# Mutating a minibinder against a YlbF family regulator

A tyrosine, the only aromatic residue in the binding site, sits near one end of a mostly helical surface where leucines and methionines mix with charged side chains. That surface belongs to a YlbF family regulator from a Clostridiaceae bacterium, and the sequence used here may be just one domain of it.

Target: MDVLIKAKELGESLAASPVVKRLRSAETALEADDRGMSLLEDQRLLQMELIKATREKNAEVDLKDIKDMLLGKQKEIDEYPLTHEYMEAKAEFDDLMKNINDIITFAVTGEACSPSKCSSCGGGCSHQ

Starting binder, 76 residues: RKSLRELEEEQRELFSQFPELARELMEKIKEEPDDGDDDKIKYYKEALEILAEIIEIFGSSKDKDYEEFAKRFYNQ

Nothing here is measured: the structures are computed, and the effect of each mutation is inferred from the predicted interface. Each mutant is built on the reference, the best design up to that point, and compared with it. All mutations are in the binder, whose first two helices supply most of the contacts.

## L4N/E10Y

Carrying L4N/E10Y, the binder is predicted to attach less firmly. Binder L4, early in helix 1, rests against target E27, L30, M37 and the tyrosine, Y86. Asparagine leaves these and touches only target E31. Binder Y10 still lies against target R44 but cannot keep the glutamate's salt bridge. Either loss could matter, and the reference stands.

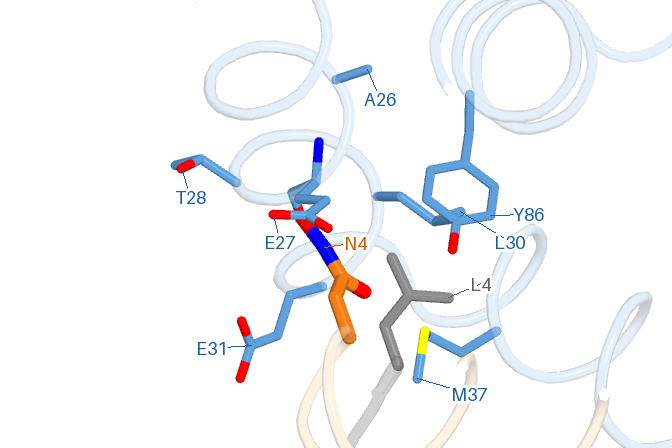
L4N near target L30, E31, M37 and Y86, with the old side chain gray, the new one orange and target residues blue. These views use one predicted model apiece and draw its polar contacts as dashes; the discussion ignores those that don't recur across predictions.

## L4V

Note on L4V: predicted binding goes up. Valine keeps the contacts with target L30, M37 and Y86 and the backbone hydrogen bond to target E31, while its packing shifts from target E27 to E31. Binder E8 also gains a salt bridge to target K90. A compact nonpolar side chain may seat the helix better while preserving the hydrophobic contacts that asparagine loses. L4V becomes the reference.

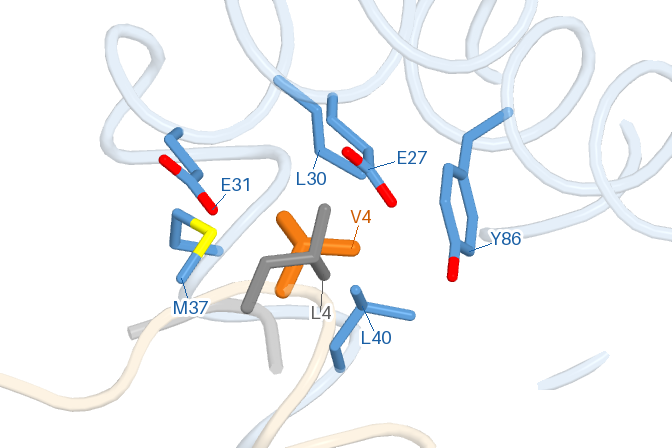
L4V among target L30, E31, M37 and Y86.

## L21F/I54F

After L21F/I54F, the computed affinity is lower. In helix 1, binder F21 keeps target I51 and R55 but loses T54. In helix 2, binder F54 adds target L50 to its contact with L70. Farther away, binder E10 loses its salt bridge to target R44. The rings may be too bulky for this stretch, although neither is tested alone. Both are dropped.

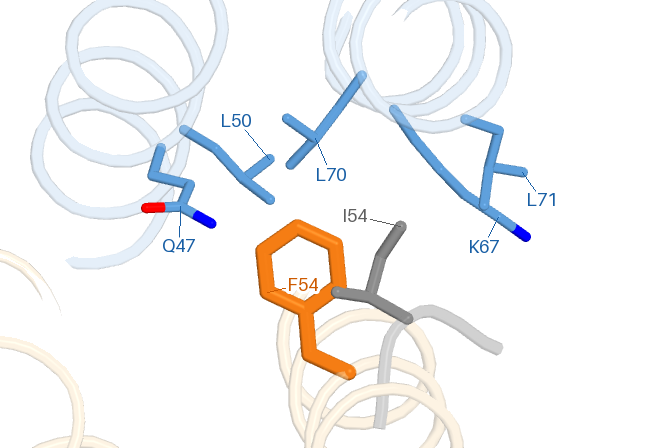
I54F beside target L50, K67 and L70.

## F15E/L51T

With F15E/L51T, the binder is expected to hold about as firmly as before. Position 15 only grazes target Q47 with either side chain. In helix 2, threonine gives up the leucine's contact with target L50, but binder F18 and I54 move against that residue and may compensate. The reference is unchanged.

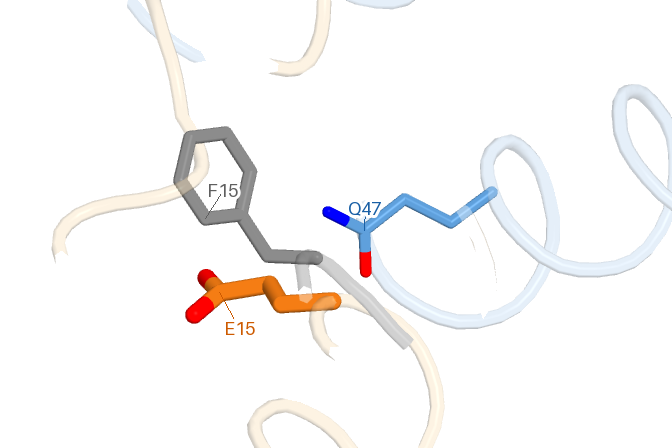
F15E near target Q47.

## E20D/K28F

Note on E20D/K28F: modelled binding goes down. Both original helix 1 residues just brush target R55. The shorter D20 drifts out of contact, while F28 settles against K57 in a target loop. Binder Y43 loses its own contact with that lysine and its hydrogen bond to the backbone of target A53. The new ring may be displacing the tyrosine, and the pair is discarded.

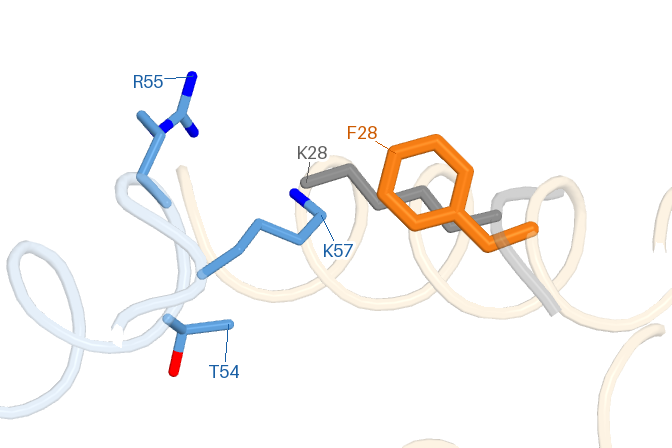
K28F near target T54, R55 and K57.

## L25H/A47D

After L25H/A47D, the predicted affinity is lower. Binder residue 25, in helix 1, trades a contact with target T54 for a hydrogen bond to target K57. In helix 2, D47 forms a salt bridge with the same lysine and touches target L63, which alanine only skims. Binder Y43, however, loses both target L63 and its bond to target A53. Exposed polar pairs compete with water and may not repay that loss. The reference stays.

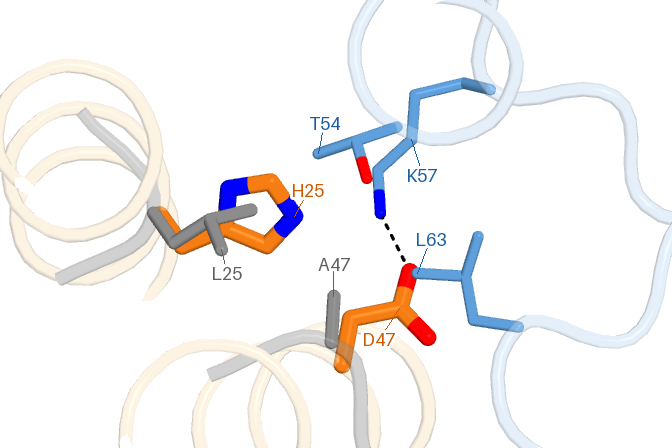
A47D and L25H with target T54, K57 and L63.

## E24L/Y43R

Carrying E24L/Y43R, the binder is expected to attach more weakly. Leucine at 24, in helix 1, removes a salt bridge to target R55 and offers no contact in return. Arginine at 43, in helix 2, gives up the tyrosine's hydrogen bond to target A53 and its packing against K57 and L63, coming only faintly near E60. A flexible cation is probably a poor substitute for a ring beside a lysine, but both mutations remove interactions. Neither is kept.

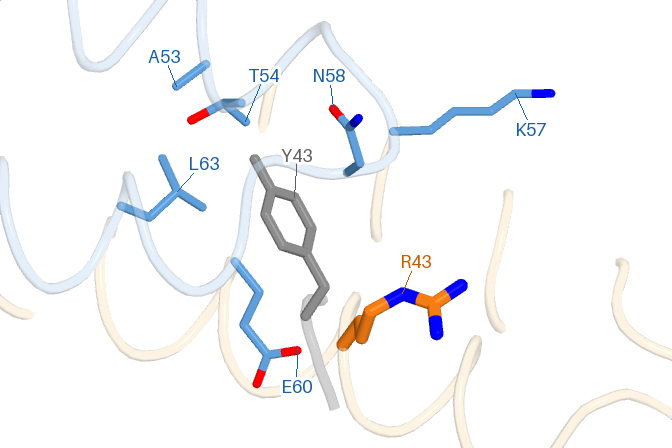
Y43R near target A53, K57, E60 and L63.

## E10Q/R12M

Note on E10Q/R12M: predicted binding stays roughly put. Binder Q10 remains against target R44, with a hydrogen bond replacing the salt bridge. Binder M12, also in helix 1, leaves the target, ending both the arginine's attraction to target D94 and its likely repulsion from target K90. A neutral polar partner seems enough for the target's R44. The reference holds.

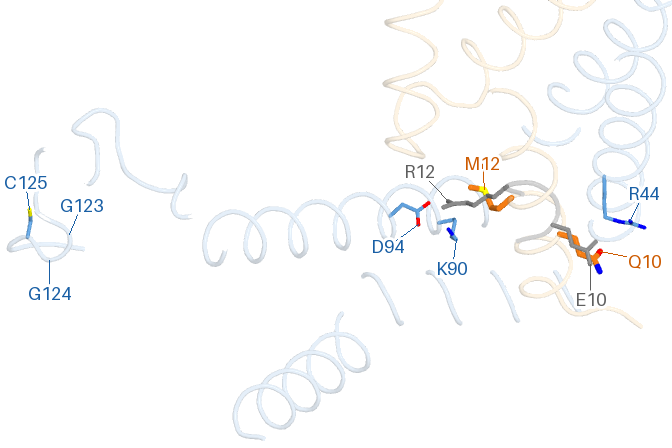
E10Q and R12M with target R44, K90 and D94.

## K64E

After K64E, the computed affinity is about the same. This binder position is in helix 3, and neither lysine nor glutamate makes lasting contact with the target, so the charge reversal has little to act on. It is not adopted here.

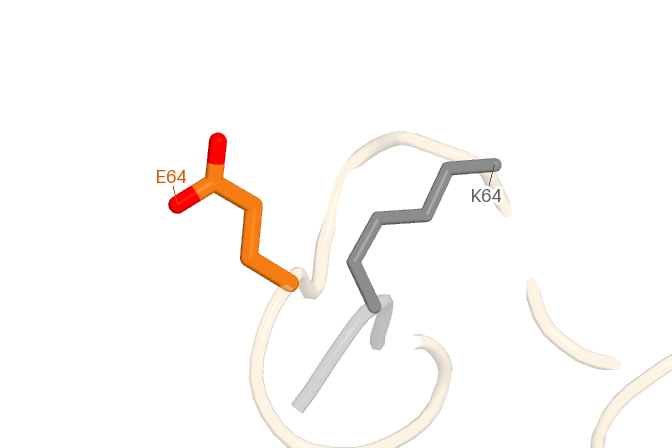
K64E, with the old binder laid onto the new pose and no target residue close enough to draw.

## R12D

Carrying R12D, the binder is predicted to attach with about equal firmness. Aspartate loses the arginine's salt bridge to target D94 and does not pair with target K90. As with methionine, the opposing charge effects may cancel, or this edge of the site may contribute little. The reference keeps R12.

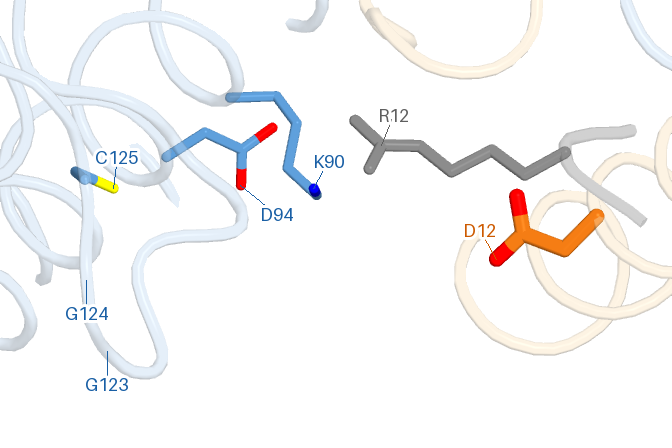
R12D near target K90 and D94.

## I50L

Note on I50L: modelled binding goes down. Leucine at this helix 2 position touches target L50, L63 and K67, just as isoleucine does, so the contacts do not explain the drop. Shape may matter, since leucine branches one carbon farther from the backbone. Isoleucine stays.

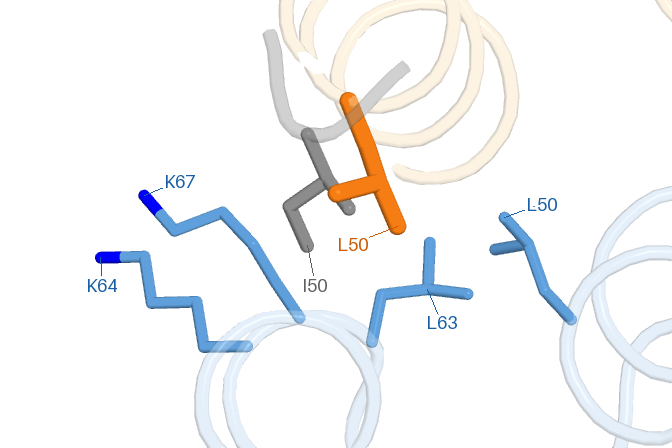
I50L against target L50, L63 and K67.

## E53T

After E53T, the expected affinity is essentially unchanged. Binder E53, in helix 2, forms a salt bridge with target K67, whereas threonine only skims target K67 and L71. At the other end of the site, binder R5 gains a bridge to target E27. The lost pair may be dispensable or simply offset. The mutation is not retained.

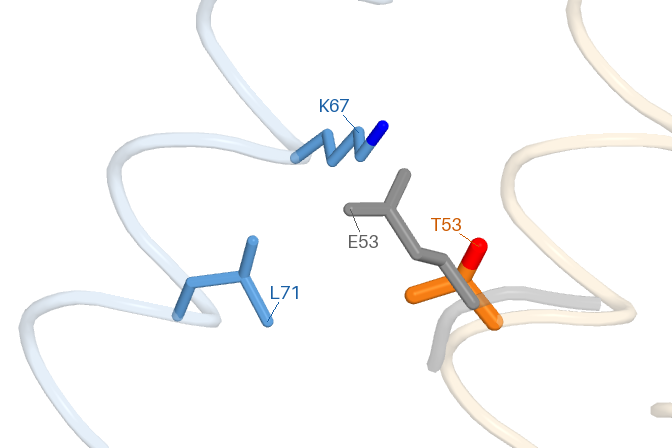
E53T near target K67 and L71.

## L14N/K64E

With L14N/K64E, the binder is predicted to hold more firmly. In the middle of helix 1, asparagine keeps the leucine's contacts with target Q47 and I51 and lets go of M48. Binder Q11 gains a hydrogen bond to the backbone of target L40 and lies against target R44, while binder F18 reaches target Q47.

Binder E64 remains away from the target and makes little difference alone, so L14N is the likelier cause. A small amide may suit the neighbouring target glutamine and let the helix settle. Both mutations enter the reference.

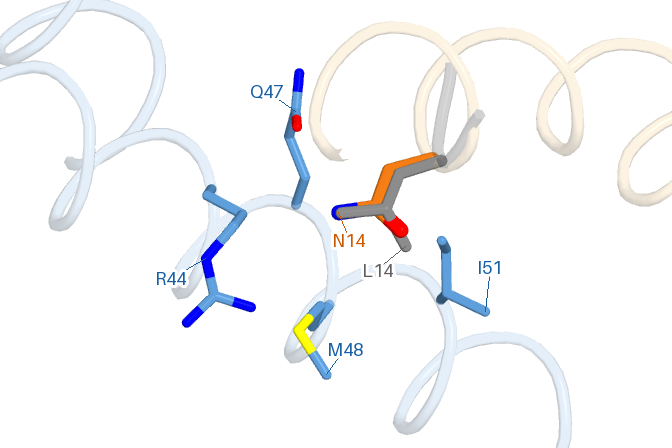
L14N among target R44, Q47, M48 and I51.

## R1H/A47L

Note on R1H/A47L: predicted binding falls sharply. Histidine at the binder's N-terminus loses the arginine's salt bridge to target D34. Binder L47 presses against target L63, while binder Y43 loses its bond to target A53 and binder L25 leaves target T54. Aspartate at 47 accompanies the same loss at Y43, suggesting little room for more than alanine, though the lost terminal charge may also contribute. The pair is rejected.

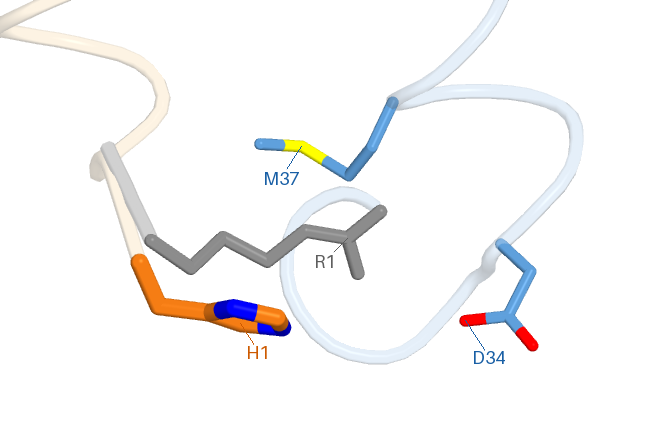
R1H near target D34 and M37.

## S3W/K28Y

After S3W/K28Y, the modelled affinity is lower. In the binder's opening loop, tryptophan leans on target E31, which serine only brushes. Binder Y28 takes up target K57, as phenylalanine does in the earlier mutant. Binder Y43 again loses target A53 and K57, shifting to N58 and A59. The repetition suggests that a ring at 28 competes with the tyrosine, although W3 may share the cost. The reference stands.

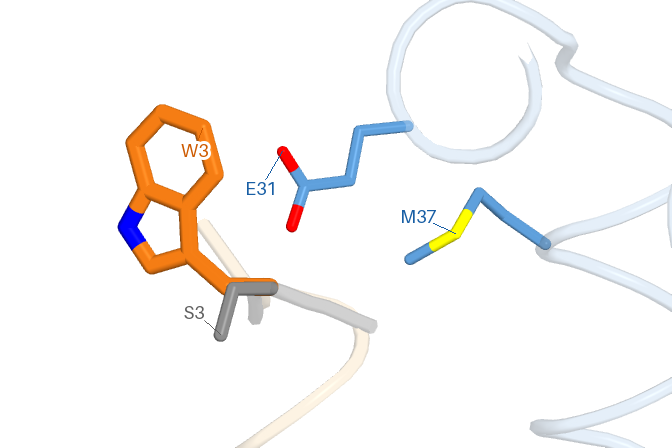
S3W beside target E31 and M37.

## E8M/E68K

Carrying E8M/E68K, the binder is expected to attach more firmly. In helix 1, binder E8 has a hydrogen bond to target Y86 and a salt bridge to target K90. Methionine gives up both and nestles against target L40, Y86 and M87. Covering this nonpolar patch plausibly outweighs the polar losses. Binder position 68, in helix 3, is out of contact before and after, which points toward M8 without isolating it. Both mutations join the reference.

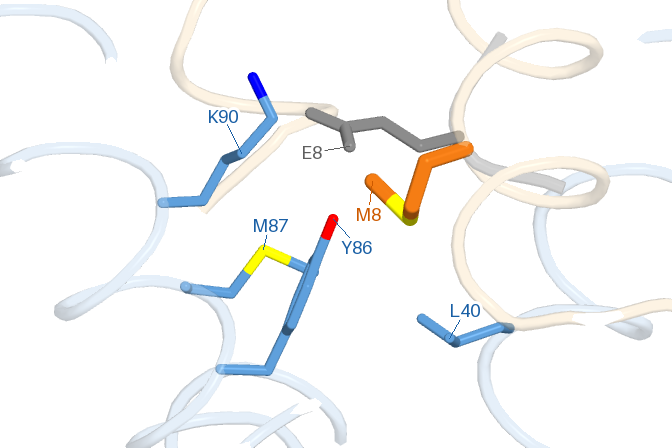
E8M with target L40, Y86, M87 and K90.

## L7I

Note on L7I: computed binding stays about level. Binder L7, in helix 1, spans target M37, L40 and E41, while isoleucine keeps only L40. That hydrophobic contact may be sufficient here. The reference retains leucine.

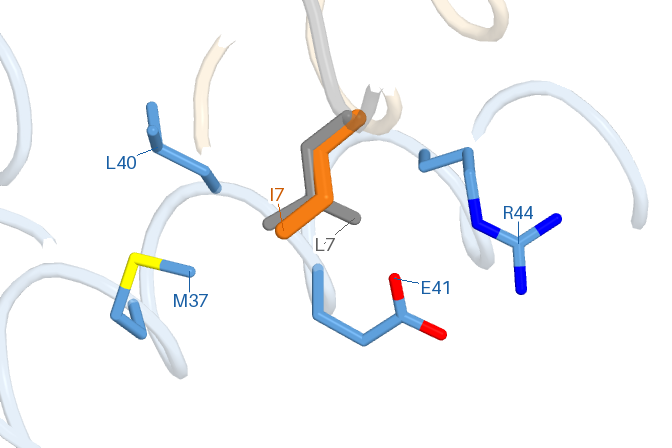
L7I near target M37, L40 and E41.

## I50V

After I50V, the predicted affinity is about the same. Valine keeps target L63 and K67 and exchanges target K64 for target L50. Like isoleucine, and unlike leucine, it branches next to the backbone, so branching may matter more than size at this position. The reference is unchanged.

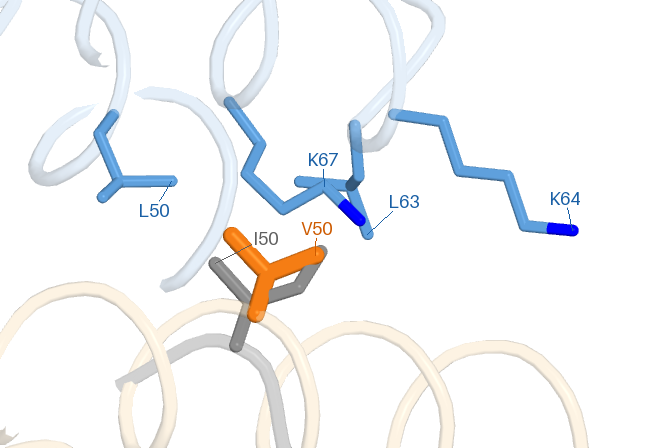
I50V among target L50, L63, K64 and K67.

## The resulting binder

The best design overall carries L4V/E8M/L14N/K64E/E68K. It is predicted to bind far better than the starting binder, and its interface is modelled with confidence. In this model, binder N14 also forms a hydrogen bond with target Q47.

Final binder: RKSVRELMEEQRENFSQFPELARELMEKIKEEPDDGDDDKIKYYKEALEILAEIIEIFGSSKDEDYEKFAKRFYNQ

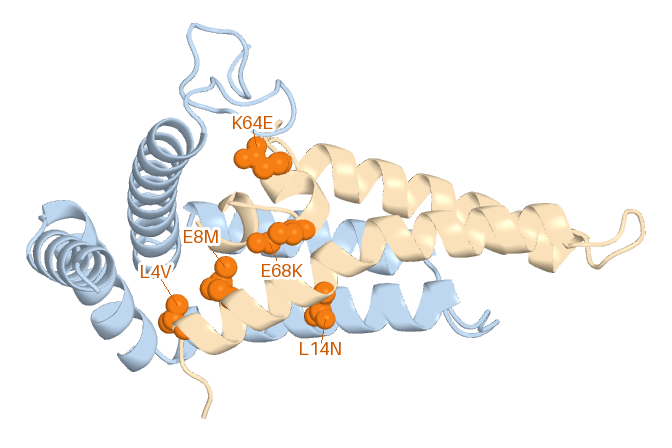
The final complex, with the target pale blue, the binder pale orange and the side chains that differ from the start as orange spheres.

## What this target wants

Around target L30, M37, L40, Y86 and M87, the predictions favor nonpolar side chains from helix 1: valine at binder position 4, leucine or isoleucine at 7, and methionine at 8. Toward the middle they favor amides, with binder Q11 and N14 bonding to target L40 and Q47, and glutamate or glutamine at 10 facing target R44. Binder F18, never mutated, and L21 cover target I51.

On helix 2, they favor tyrosine at 43, bonded to the backbone of target A53 and lying against target K57 and L63. Every mutant that loses this bond is predicted to bind less well. Alanine at 47 and isoleucine or valine at 50 suit the same region. The salt bridges from binder R1 to target D34 and from binder E24 to target R55 may be worth keeping, while those from binder positions 12 and 53 look optional.

The predictions disfavor leucine at binder position 50. On the weaker evidence of paired mutations, they also disfavor asparagine at 4, tyrosine at 10, larger residues at 47, and aromatic rings at 3, 21, 28 or 54. A new contact is best avoided when it pushes binder Y43 out of place.